User: The target is a DUF1616 domain-containing protein from Candidatus Nomurabacteria: MMVNIMLKVNFFHICENAILESGTNNVSLINIFENINANNFPAIHPVLRIVVGLENKNPGIYDVELVFLDEKAEILKIPAKVTIGTNGKGNWVHKIISYPIPRELTHQIKLNYEGKTIYTGYLTINNK

The starting minibinder has 64 residues: MVEPEIEFMGKKIRVRVYDLDTGELLEDKIKDVKDPTKAVIRIKIEKDENGRYRVRIKIKERKN

Where do they meet?

Reply: All structures and outcomes here are computed, not measured, and real binding may differ. Binder strand 1 pairs backbone to backbone with target K95 and I97, and binder strand 4 with target K77. Binder I6, F8 and I41 cover a hydrophobic patch formed by target L76, I78 and I96. Each step mutates the parent, meaning the best design so far.

User: Binder E7 rests on target I97, binder I41 on target L76, and binder I43 grazes target P79 to K81. Is E7S with I41T and I43T an improvement?

Reply: No, it's a large predicted step backward, with no reliable docking. Two isoleucines become smaller and more polar, which may weaken the interface or the fold.

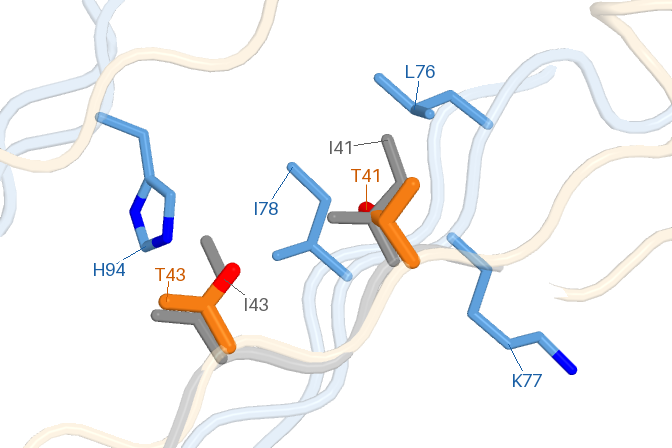
I41T and I43T on the parent's pose near target L76 and I78, with old side chains gray, new ones orange and target residues blue. The close-ups each come from a single predicted structure, whose polar contacts are dashed; the text follows the consensus of the predictions, so the two can differ.

User: Binder P4 lies against target H94, and binder V40 against target K77. With P4T and V40R, would the complex be more or less stable?

Reply: Less stable, as modelled. T4 adds a backbone hydrogen bond to target V93, but R40 makes no lasting contact, and binder T37 leaves target P100. Arginine may be repelled by target K77.

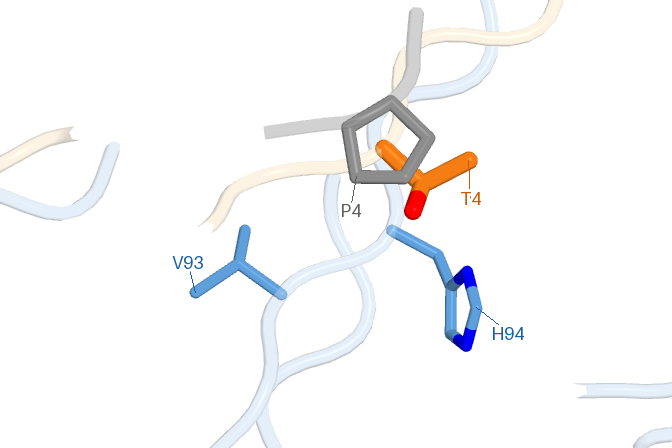
P4T beside target V93 and H94.

User: In the binder's loops, L20 touches the target's own L20, and R42 touches target P79. Would I regret ordering L20I with R42A?

Reply: No, predicted binding improves, and this becomes the parent. Both contacts persist, while binder D21 gains a hydrogen bond to target S22 and binder K44 reaches target K81. Removing a positive charge near this lysine-bearing strand may help, though neither mutation is tested alone.

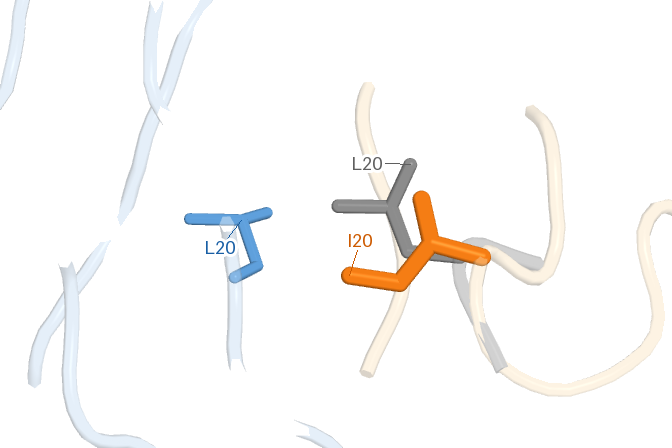
Binder L20I beside target L20.

User: Binder I6 sits against target I78, and binder loop residue R62 holds target E74 by a salt bridge and a hydrogen bond to its backbone. Is I6L with R62M predicted to bind more strongly?

Reply: No, it is expected to bind far more weakly, and its placement becomes uncertain. Methionine cannot form the salt bridge, and leucine's different branching may fit the strand poorly.

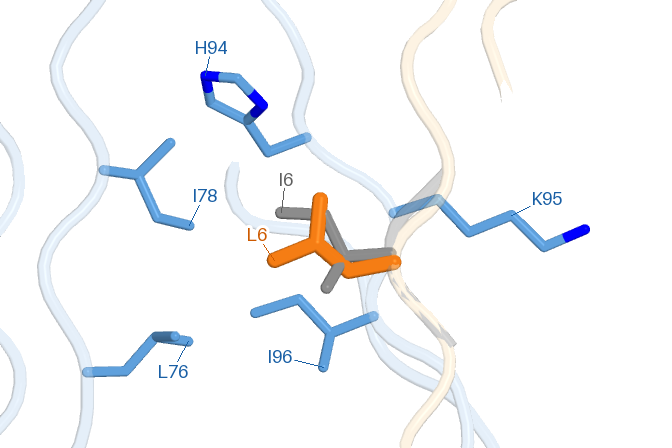
I6L among target L76, I78 and I96.

User: Binder E3, in strand 1, forms a salt bridge with target R49 and leans on target V93 and K95. Binder K38 brushes target I75. Are E3Y and K38I likely to make the binder stickier?

Reply: No, it is predicted to be much less sticky, with no convincing complex. Losing the charge that complements target R49 is a plausible cause.

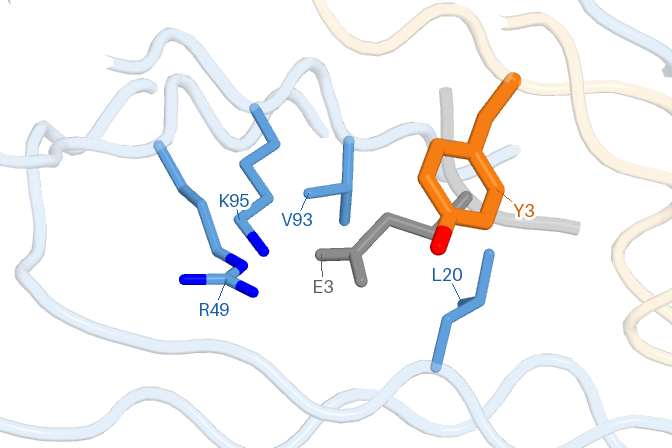
E3Y near target R49, V93 and K95.

User: E3F also replaces the partner of target R49, and A42G trims the residue on target P79. Is this a gain-of-affinity pair?

Reply: No, computed affinity falls sharply. F3 still covers target V93 and K95 but lacks the salt bridge, G42 hardly reaches target P79, and binder M1 leaves target L20. Packing alone seems a poor substitute for charge, although glycine may also loosen the loop.

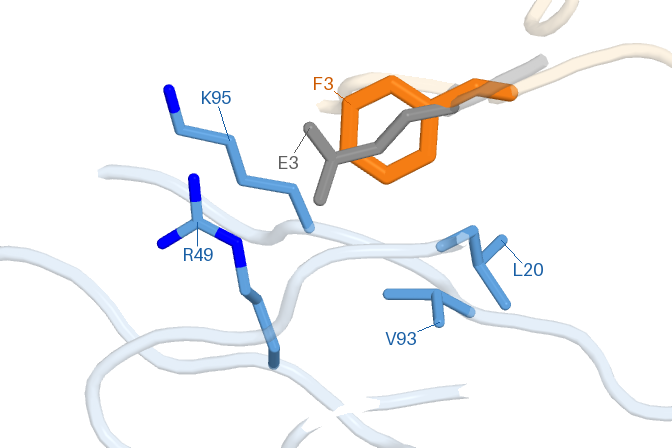
E3F near target R49, V93 and K95.

User: Is E3Q with I43V an improvement over the parent? E3 pairs with target R49, while I43, in strand 5, skims target P79 to K81 and H94.

Reply: No, the prediction is much worse. Q3 only grazes target V93, and V43 target P79. Binder M1 and K44 lose target L20 and K81, respectively. Glutamine is glutamate's size but neutral, which suggests that charge matters, though valine may contribute.

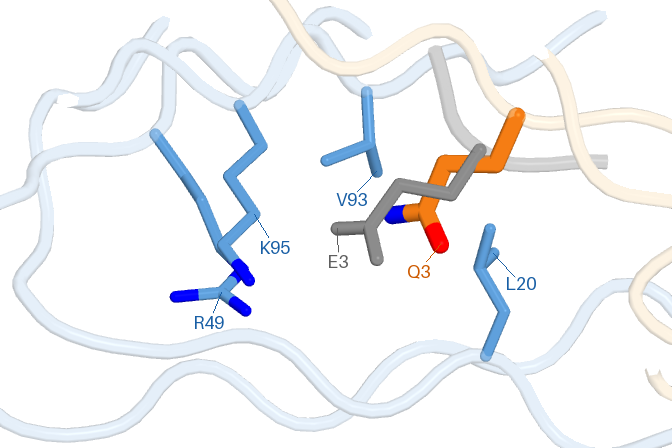
E3Q near target R49 and V93.

User: Binder E3, E7 and D21 contact target R49, I97 and S22, respectively. Would E3Q, E7Y and D21S make the complex more or less stable?

Reply: Far less stable in the prediction, which finds no dependable arrangement. The missing salt bridge is again a suspect, but the three effects cannot be separated.

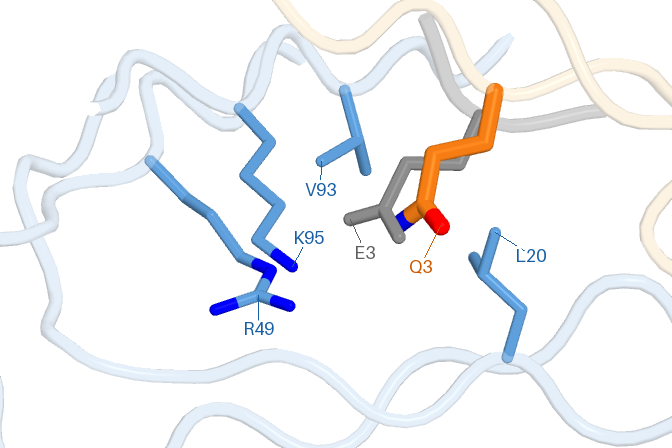
E3Q with target L20, R49 and K95.

User: Binder loop residue T37 touches target I75, and binder R62 grips target E74. Would I regret T37Y with R62K?

Reply: Probably; predicted binding gets much worse. Y37 meets target P42, P100 and P102, and binder M1 touches target N91, but binder D21 loses its bond to target S22. K62 keeps the salt bridge, loses the hydrogen bond to the backbone and sits near the positive target K77. That repulsion and the lost bonds may outweigh the extra packing.

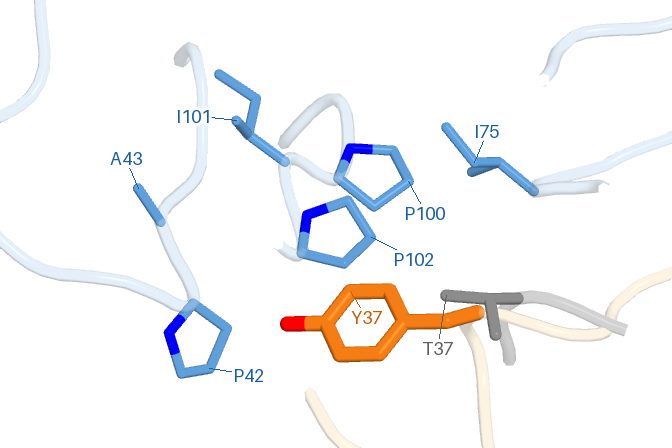
T37Y near target P42, P100 and P102.

User: E3K and T37K put lysines where the parent touches target R49 and I75. Is this variant predicted to bind more strongly?

Reply: No, far more weakly in the model, without a trustworthy binding position. K3 would face target R49, probably turning attraction into repulsion.

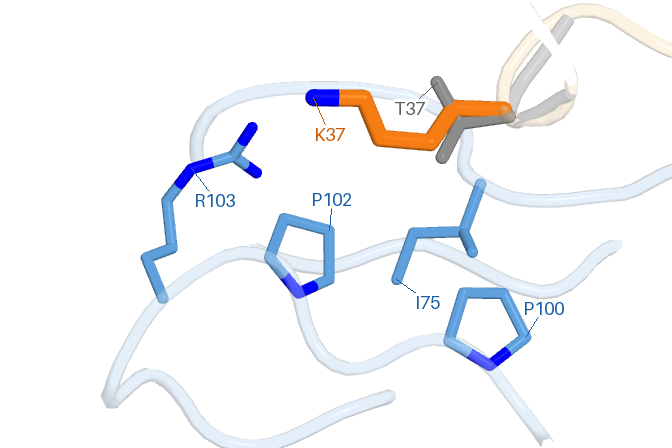
T37K overlaid on the parent's pose near target I75, P100 and R103.

User: Binder P4 and I41 rest on target H94 and L76, within the paired strands. Are P4A and I41L likely to make it stickier?

Reply: No, it is expected to be far less sticky, and no clear docking emerges. Alanine gives up proline's rigidity, and leucine favors strands less than isoleucine, so both pairings might suffer.

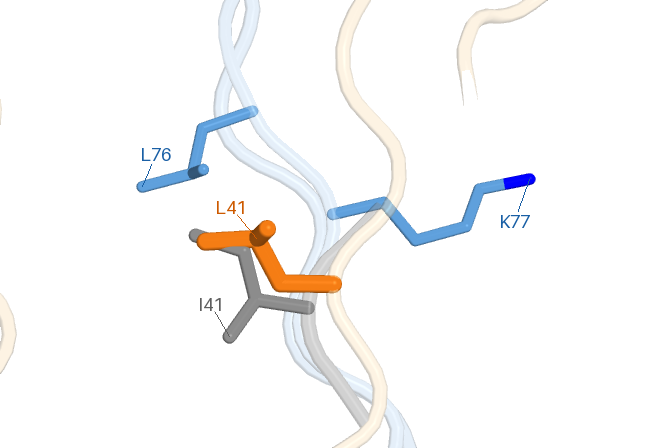
I41L overlaid on the parent's pose beside target L76 and K77.

User: Binder E5 forms a salt bridge with target K95 and touches target I97, while binder T37 meets target I75. Do E5W and T37M gain affinity?

Reply: No, modelled affinity drops steeply, and the binder finds no settled place. Trading a charge pair for a bulky ring may be responsible.

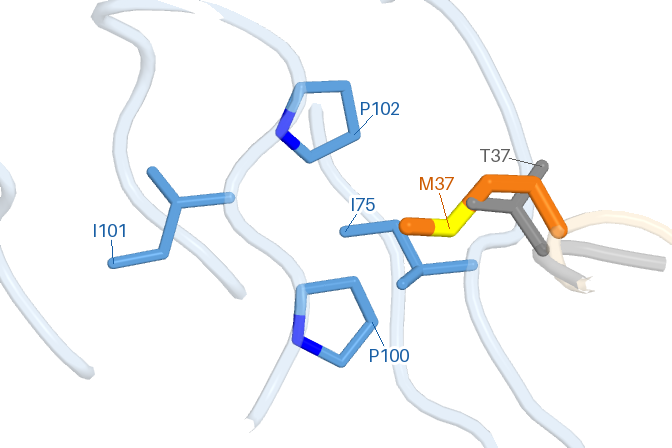
T37M overlaid on the parent's pose near target I75 and P100.

User: Binder V40 lies across target K77 and P79, and binder T37 against target I75. Is T37S with V40K an improvement?

Reply: No, it's a large predicted setback. Both new side chains only skim the target. Binder A39 loses its backbone bond to target K77, and binder R62 its packing against target E74. As with V40R, a positive charge seems ill suited beside target K77.

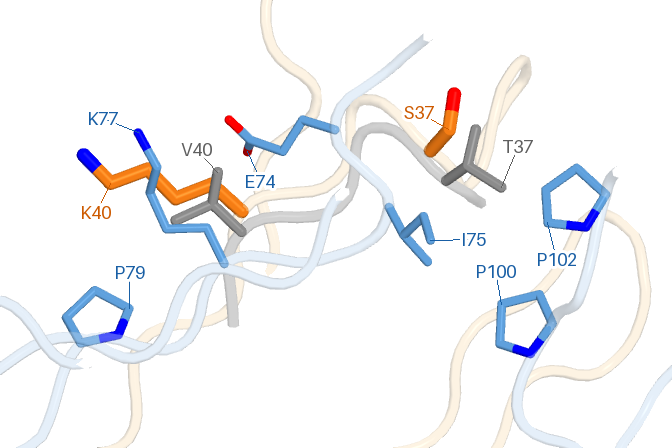
T37S and V40K near target I75, K77 and P79.

User: Binder P4 touches target H94, and binder F8 nestles among target L76, I96, S98 and P100. Would P4L with F8Y give a more or less stable complex?

Reply: Much less stable, by prediction, with no credible bound structure. Tyrosine's hydroxyl may be unwelcome in that largely nonpolar pocket, though losing proline could also matter.

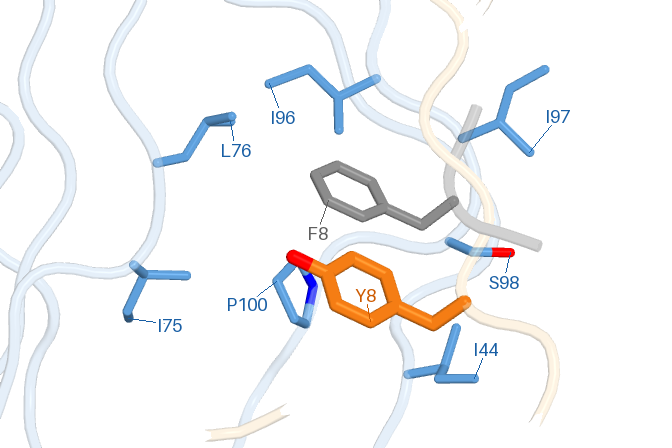
F8Y among target L76, I96, S98 and P100.

User: Binder M9 has no consistent target contact, binder I20 touches target L20, and binder K44 touches target K81. Would I regret M9L, I20L and K44D?

Reply: No, predicted binding improves, making this the parent. L9 stays off the interface, the restored binder L20 keeps its contact, and D44 lies against target K81. Replacing a like charge with an opposite one may help, although no salt bridge appears. Binder D21 loses its bond to target S22, so that bond seems dispensable.

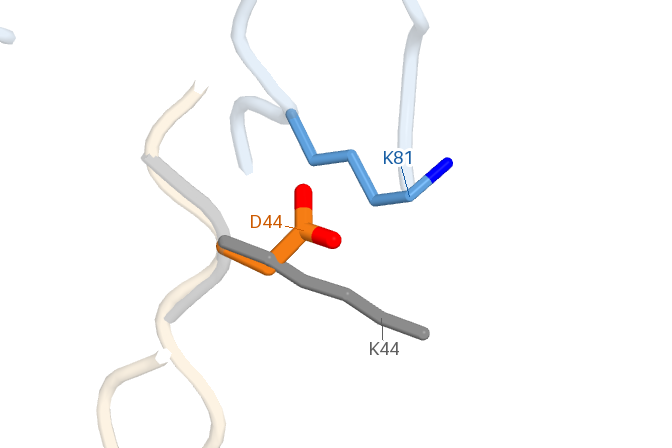
K44D beside target K81.

User: Binder T37 now touches target P100, binder A39 pairs with the backbone of target K77, and binder R62 holds target E74. Are T37G, A39V and R62K predicted to strengthen binding?

Reply: No, modelled binding is weaker. V39 keeps the pairing, but G37 merely brushes target E74 and I75. K62 retains only the salt bridge and again approaches target K77, suggesting that lysine is an incomplete substitute for arginine.

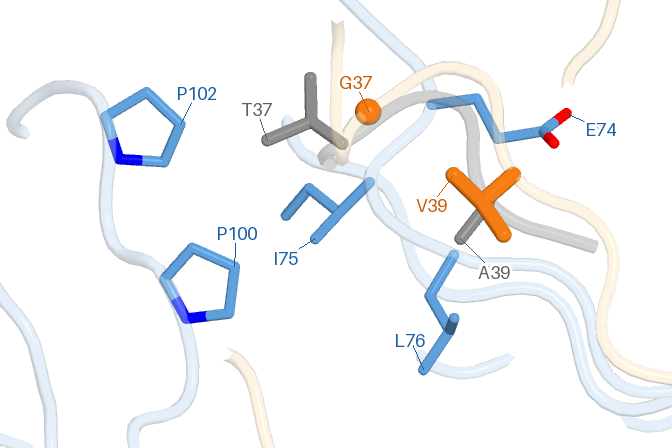
T37G and A39V near target I75, L76 and P100.

User: E3D shortens the partner of target R49, and R62V replaces that of target E74. Is the binder likely to be stickier?

Reply: No, it is predicted to be much less sticky, although binder D21 regains its bond to target S22. D3 keeps the salt bridge but loses target V93 and K95, and V62 has no lasting contact. Either loss could explain the decline.

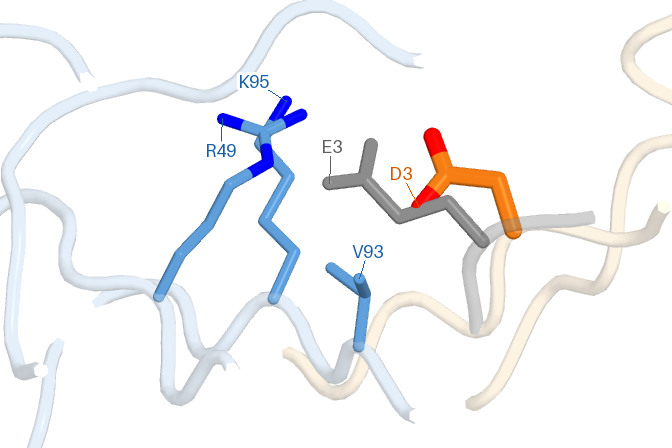
E3D near target R49, V93 and K95.

User: Binder A39, in strand 4, bonds to the backbone of target K77, and binder A42 rests on target P79. Do A39L and A42P gain affinity?

Reply: Yes, computed affinity improves, and both pass into the parent. The old contacts remain, and binder L39 and K38 each add backbone hydrogen bonding with target I75. The longer pairing probably helps, and proline may stiffen the adjoining loop.

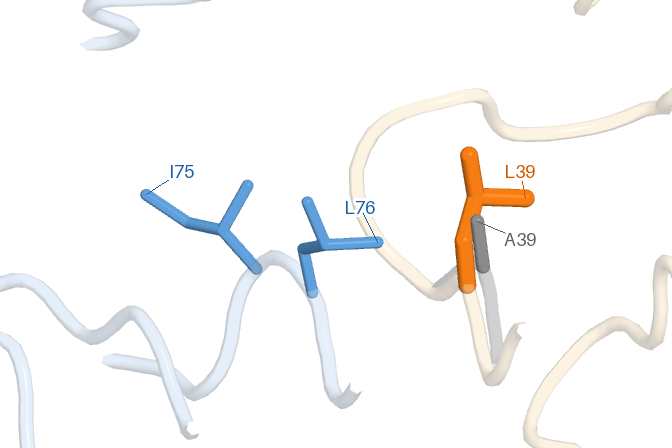
A39L beside target I75 and L76.

User: Binder V40 covers target K77 and P79, and binder I41 covers target L76. Is V40D with I41W an improvement?

Reply: No, it's a large predicted step backward, leaving the docking unresolved. Aspartate is a poor strand former, and tryptophan may be too bulky here.

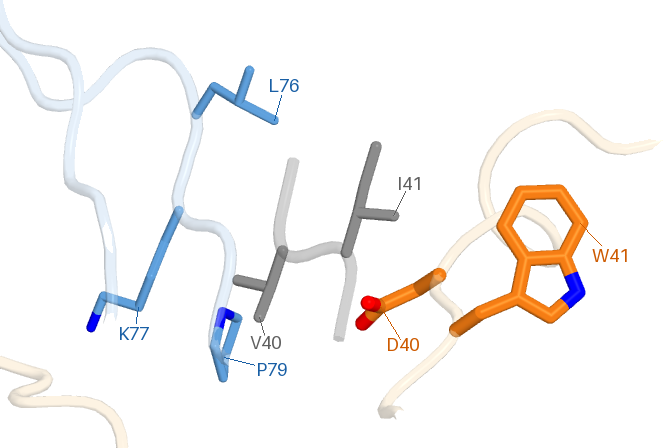
V40D and I41W overlaid on the parent's pose near target L76, K77 and P79.

User: Which design is best overall?

Reply: The last parent, which differs from the start by M9L, A39L, R42P and K44D, has a confidently modelled interface and is predicted to bind far better.

Its sequence is: MVEPEIEFLGKKIRVRVYDLDTGELLEDKIKDVKDPTKLVIPIDIEKDENGRYRVRIKIKERKN

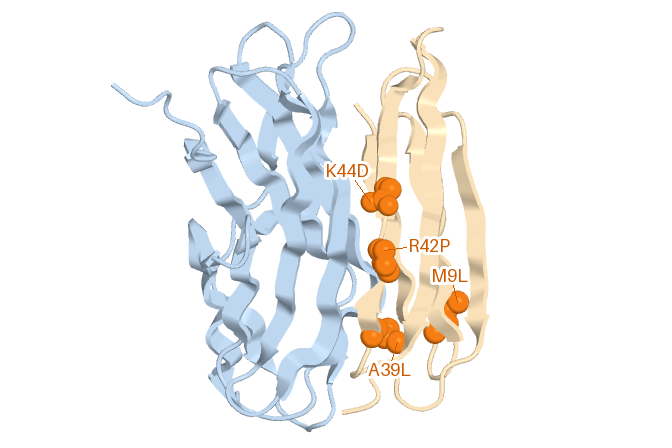
The final complex, with the target pale blue, the binder pale orange and side chains that differ from the start as orange spheres.

User: What does this target want from a binder?

Reply: The predictions favor backbone pairing along two target strands: binder positions 4 to 8 with target K95 and I97, and binder positions 38 to 43 with target I75, K77 and P79. Nonpolar binder side chains support it, with I6, F8 and I41 over the hydrophobic patch, V40 and P42 on target P79, and L39 in the extended pairing.

They also favor complementary charges: binder E3 for target R49, binder E5 for target K95, binder R62 for target E74, and perhaps binder D44 near target K81.

Because the mutations come in groups, individual preferences remain inferences. Still, the predictions argue against neutralizing, reversing or shortening binder E3, replacing its R62, charging its position 40, or reshaping its P4, I6, F8 and I41, even conservatively.